The surface this binder covers on molybdenum cofactor guanylyltransferase from Pseudomonadota consists of an exposed strand edge, the end of a helix, and the proline-rich loop that follows the helix. The binder is a 64-residue miniprotein. All structures and outcomes here are computed predictions about the interface, with no experiment behind them.

Target sequence: MSLIIGLVLAGGAGRRMGGVDKGLQPWRGEPLACHVLRALQPQVSQLLVSANRHGETYASFGHPVLADPSGLAFAGPLAGMLAGLQAIPDDAWLLTAPCDSPQPPADLAARLLAATQPPGCDEPLPLAFAQAQREHPTHALLHARLREPLANYLASGGRAVLRWMREQPHGVARFSNEAAFANFNHLADLTS

Starting binder: MRVREIELPRPFYLFGRPVDKIEIEKDDDQYVLRAFDMKDPDEYIEFYMTREQFERFLRELRRQ

This is the structural model for those sequences.
């Protein structure tokens, strides 16, 4: 079986919530990031958190915390993904999910892994991402071999998640339930 | 963008999911294979492959 390590992306600046750390906002009695960690835990071998702020608080959730690589702090989700890829073994996969989508599908890892393995091909595609009604590229599965291509893209000034992902051979897993990918972008979203 | 549908005379399985329809598209240098879940056509998997990867898929399909 493939080694899959999960990464919760919590490195954003929180501009839509007035600069607050979104992953730490309570929802249904627990921080948003905790909901994502719990949903991913049965799907992966190990969990990591990508965060640039409040590292001690995130570490208290029981998983290692990674800052963005040097010079890339707050450079977007791809910086957190690179930090995660740098922290996993060369033959492992990184499963990512954003902290502001607290109910990721229970079969996210399985569906994305299937999307990297076209029938009849021995070598898997290096990445896959989720789609429902629209693309959700921060719900993604990335092979460790993407470490160098991603570092090069970021070093060139590239920041566009979906553009970078579409430049590689890749898979897309279409889910019927858009609500599983709903983002909690504003404080009002947290009262539901 | 050109789509060719292939309905399968019997379903095959991708990771435990039965697939009864495949769409094939060619868009410039990308080859897209779309495999539809027999029970829920809104759930599917797309593979965006190189020509070499797609030709390997075709050879395996012919051997079955």

Below, residues numbered above 100 belong to the target and the rest to the binder. At the start, binder Y44, E46 and Y48 pair backbone to backbone with target R174, V172 and H170. Between them, I45 rests on helix residues A114 and A115, while F47 sits among A115, Q117, P118, P119 and L125. Each round mutates the baseline, meaning the best design so far, and is compared with it.

Round 1, Y44S+F57Y, leaves predicted affinity about the same, so the baseline stays. S44 keeps the backbone pairing with R174 but loses the tyrosine's packing and additional hydrogen bond. On the binder's helix, Y57 extends the old P119 contact to P118 and C121 and hydrogen bonds to the P119 backbone. A loss and a gain may be cancelling.

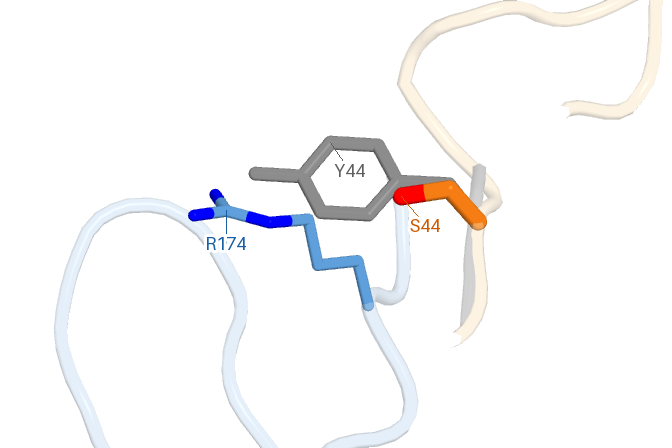
Y44S beside R174, with the old side chain gray, the new one orange and the target blue. In every panel, a dashed line is a polar contact in that particular model; the text counts only contacts that most of the models share.

Round 2 brings Y44Q+Y48S, and predicted affinity falls sharply. Y44 had lain against R174, and Y48 against H170 and V172. With both rings gone, the binder cannot be placed reliably, which suggests that backbone pairing needs some side-chain support.

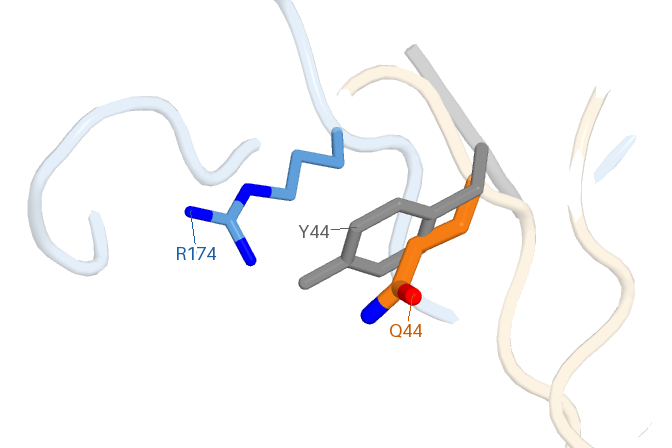
Y44Q next to target R174.

In round 3, Y44I+Y48G is far inferior by the score, again without a dependable binding mode. Isoleucine generally suits a strand, but glycine offers H170 no side chain and makes the backbone more flexible. That could loosen the paired edge, though the two effects cannot be separated.

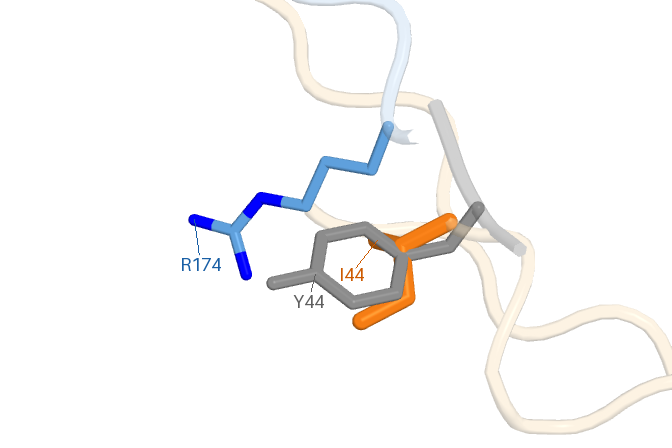
Y44I next to target R174.

I45W+F47T, in round 4, is predicted to weaken binding greatly. No trustworthy complex emerges, leaving only the old contacts to reason from. Tryptophan may be too bulky where I45 meets A114 and A115, and threonine is probably too small to replace the F47 ring between the target's helix and loop.

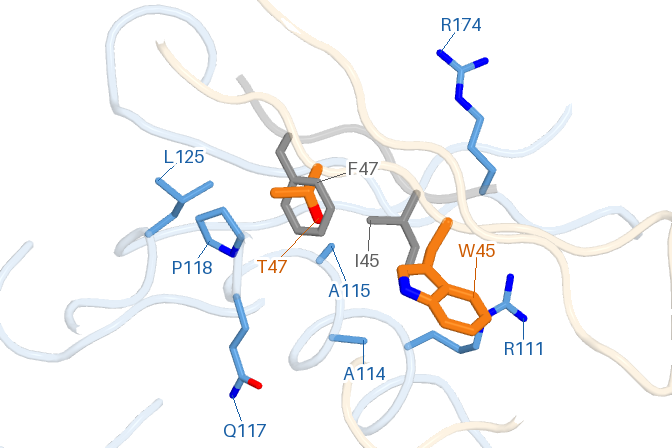
I45W+F47T among target R111, A114, A115, Q117, P118, L125 and R174.

With D42S+F47L in round 5, predicted affinity falls steeply and the binder's position becomes uncertain. D42, in a loop, only grazed R174, F175 and S176, whereas F47 was well surrounded. I would suspect the lost ring first, even though leucine is also hydrophobic.

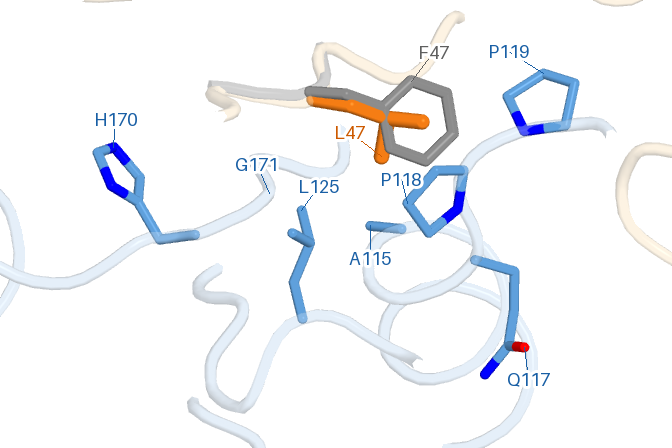
F47L with target A115, Q117, P118, P119, L125, H170 and G171.

Round 6, L33V+F47L, is also far inferior by the score and yields no reliable placement. L33, on a neighbouring binder strand, had touched P119, and valine has less reach. F47L is common to this round and the previous one, which supports the inference that position 47 needs an aromatic ring.

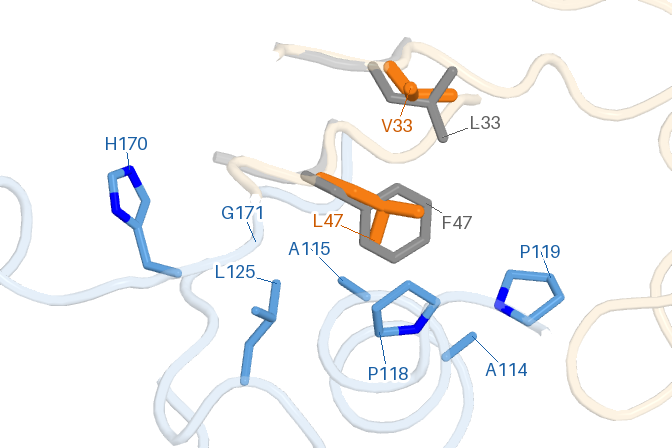
L33V+F47L near target A114, A115, P118, P119 and L125.

Round 7 tries F47W+Y48H, and predicted affinity rises, making this the new baseline. W47 retains the phenylalanine's packing partners and adds hydrogen bonding to the target backbone around A114, A115 and Q117, something an indole NH allows. H48 keeps the pairing and packing with H170 but lets go of V172. Elsewhere, D42 gains a salt bridge to R174. Either mutation could be responsible for the gain.

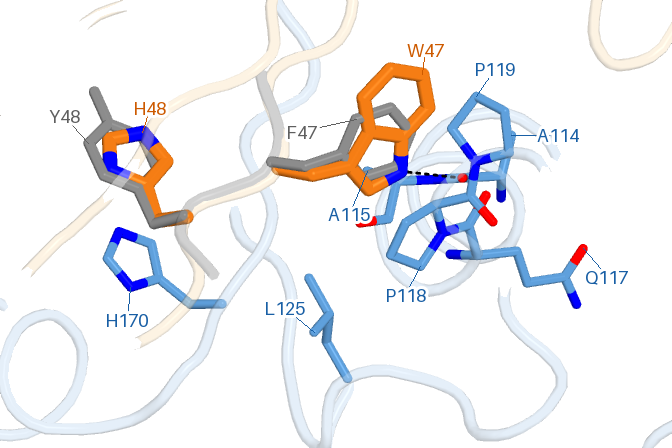
F47W+Y48H with target A114, A115, Q117, P118, P119, L125 and H170.

Y44D+T50W, round 8, is predicted to weaken binding and is dropped. D44 keeps its contacts with R174 and adds a salt bridge, while loop residue W50 settles against P169, which threonine hardly reached. However, F15 comes away from Q117 and R17 from R111. With both gains and losses, the contacts give no clear explanation.

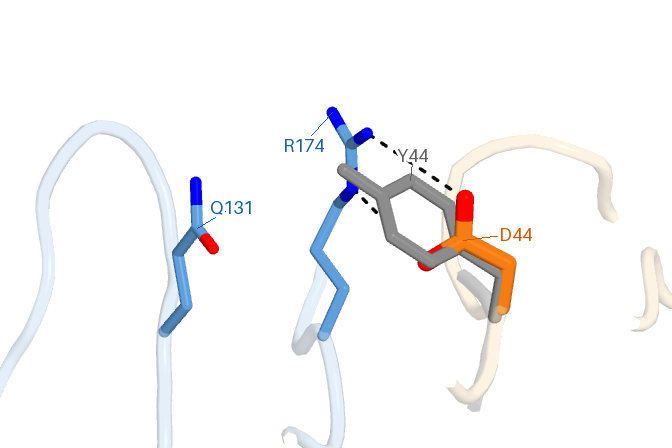
Y44D beside target Q131 and R174.

In round 9, L14H+F57Y is superior by the score, and both mutations carry forward. Strand residue L14 touched only P119; histidine also reaches A114 and hydrogen bonds to the Q117 backbone. Y57 repeats its round 1 contacts with P118, P119 and C121, this time with Y44 intact. Rings bearing polar groups plausibly suit this loop, which offers both proline surfaces and backbone carbonyls.

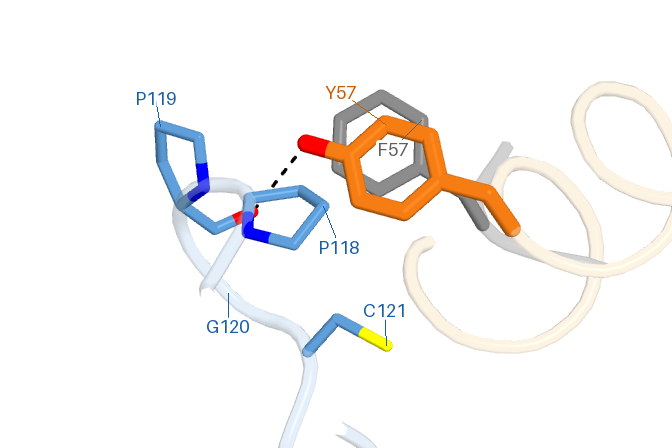
F57Y against target P118, P119, G120 and C121.

Round 10 is P9K+H14L, and predicted affinity falls, so the baseline stands. Loop position 9 has no lasting target contact with either residue. Leucine at 14 merely brushes A114, giving up the P119 packing and the Q117 hydrogen bond, and R17 loses a salt bridge to D107. The histidine seems the likelier loss.

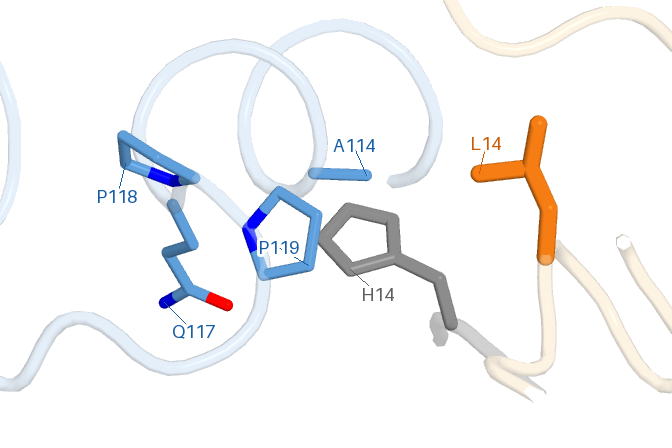
H14L near target A114, Q117, P118 and P119.

R17E+E46Y in round 11 is predicted to weaken binding severely. Y46 keeps the backbone pairing with V172 and adds packing there, plus contacts with Q131. But strand residue R17 had bridged to D107 and leaned on R111, and glutamate holds neither. H14 also loses its bond to Q117. Repulsion from D107 may contribute, although the tyrosine cannot be cleared.

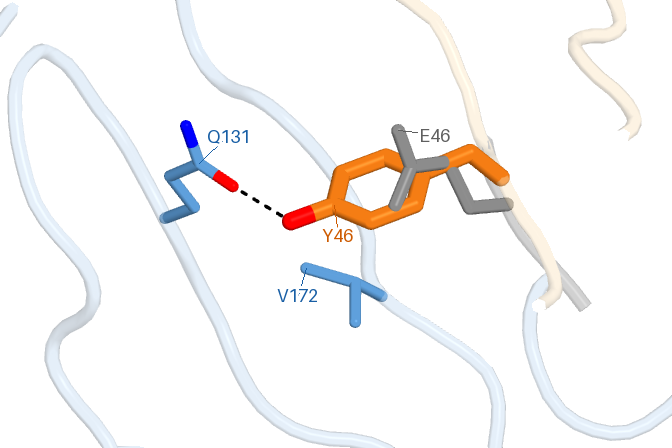
E46Y beside target Q131 and V172.

Round 12, W47F+H48N, is inferior by the score and is not kept. F47 covers the same residues as tryptophan without the hydrogen bonds to A114 and A115. N48 stays paired with H170 and even adds hydrogen bonds to it. The cost could lie in the lost indole, the lost ring at 48, or asparagine's modest liking for strands.

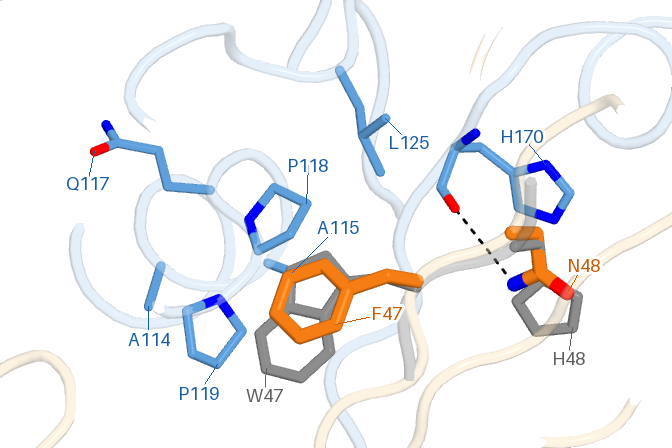
W47F+H48N with target A114, A115, Q117, P118, P119, L125 and H170.

For W47F+E60F in round 13, predicted affinity rises, and the pair joins the baseline. Position 47 sheds the same hydrogen bonds as before. On the binder's helix, E60 had no persistent contact, whereas F60 lies against P119 and G120. Covering more of the target loop probably helps. Tryptophan is evidently dispensable here, which shifts some suspicion for round 12 toward N48.

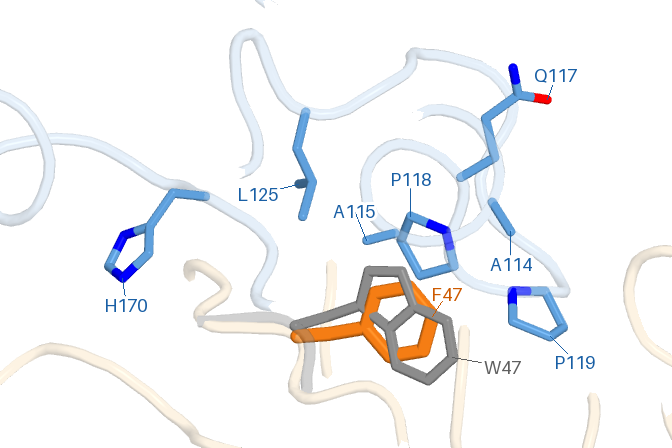
W47F with target A114, A115, Q117, P118, P119, L125 and H170.

Round 14, P9K+P18K, is predicted to strengthen binding and becomes the baseline. Neither loop position 9 nor strand position 18 engages the target steadily, before or after. Elsewhere, D42 regains its salt bridge to R174 and rests against S176. The effect looks indirect, perhaps from freeing the binder's backbone of two prolines.

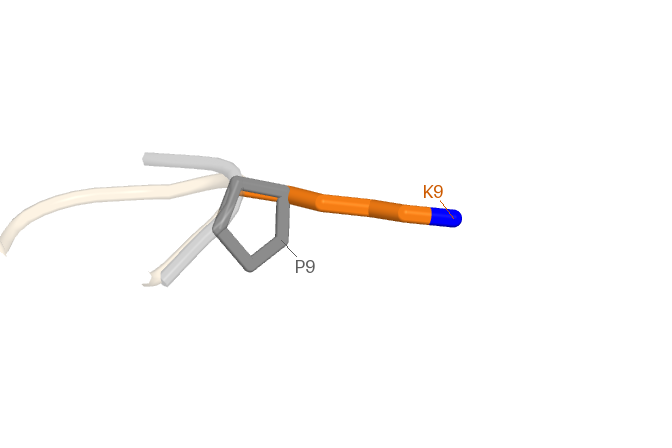
P9K, with no target residue near enough to draw.

With D42P+R56A in round 15, predicted affinity falls a long way. Proline gives up the aspartate's salt bridge and backbone hydrogen bond to R174, along with its S176 contact. On the binder's helix, R56 had touched C121 and formed a salt bridge with D122, while alanine scarcely reaches that loop. Charge pairs vanish in two separate places, and either could matter.

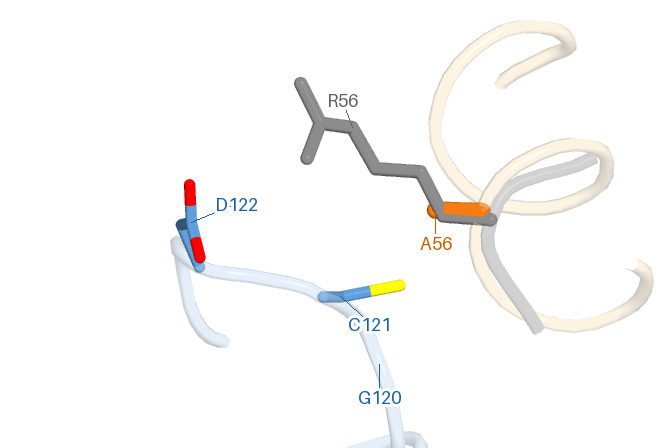
R56A near target G120, C121 and D122.

Round 16, D42P+Y44S, is far inferior by the score. P42 only skims R174 and S176, and S44 keeps the backbone pairing without the ring's packing, so little still holds R174. Y44S was tolerated alongside F57Y in round 1, whereas both designs with D42P fare badly, making proline the stronger suspect.

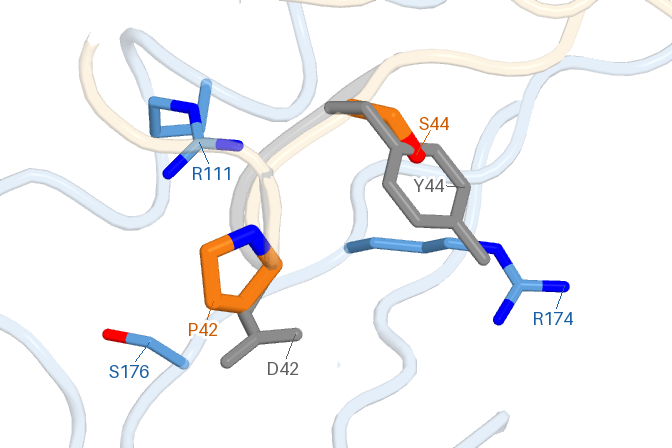
D42P+Y44S with target R111, R174 and S176.

The best design overall is the one from round 14, which carries P9K+L14H+P18K+Y48H+F57Y+E60F. Its predicted affinity is far above that of the starting binder, and its interface is modelled with confidence.

Final binder: MRVREIELKRPFYHFGRKVDKIEIEKDDDQYVLRAFDMKDPDEYIEFHMTREQFERYLRFLRRQ

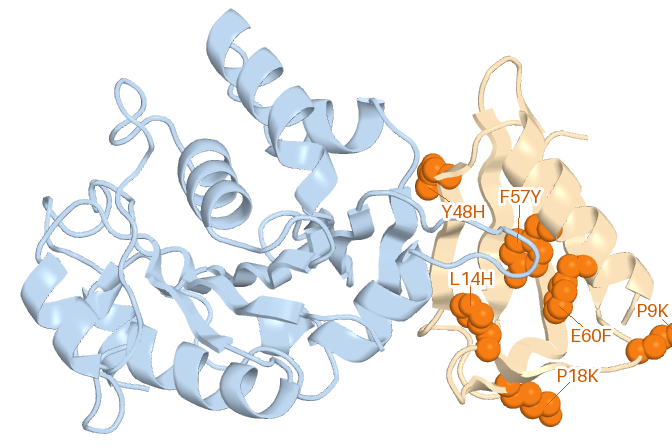
The whole final complex, with the target pale blue, the binder pale orange and side chains that differ from the start as orange spheres.

For this target, the predictions favor a binder strand whose positions 44, 46 and 48 pair with R174, V172 and H170, supported by tyrosine at 44 and a ring such as histidine at 48. On the strand's other face, they favor keeping isoleucine at 45 against the target's alanines and an aromatic at 47, either phenylalanine or tryptophan. Around P118 and P119 they favor more rings: H14 and Y57, which can also hydrogen bond to the backbone, and F60. At the rim, the best design keeps acidic D42 and E43 by R174 and R111, R56 by D122, and R17 near D107. Lysines replacing the prolines at 9 and 18 are favored as a pair, despite making no steady contact.

The changes to avoid are small or aliphatic residues at 47, stripping the rings from both 44 and 48, proline at 42 and charge reversal at 17. Since the mutations came in pairs, these single-position preferences remain inferences, and an added salt bridge or hydrogen bond does not by itself ensure higher predicted affinity.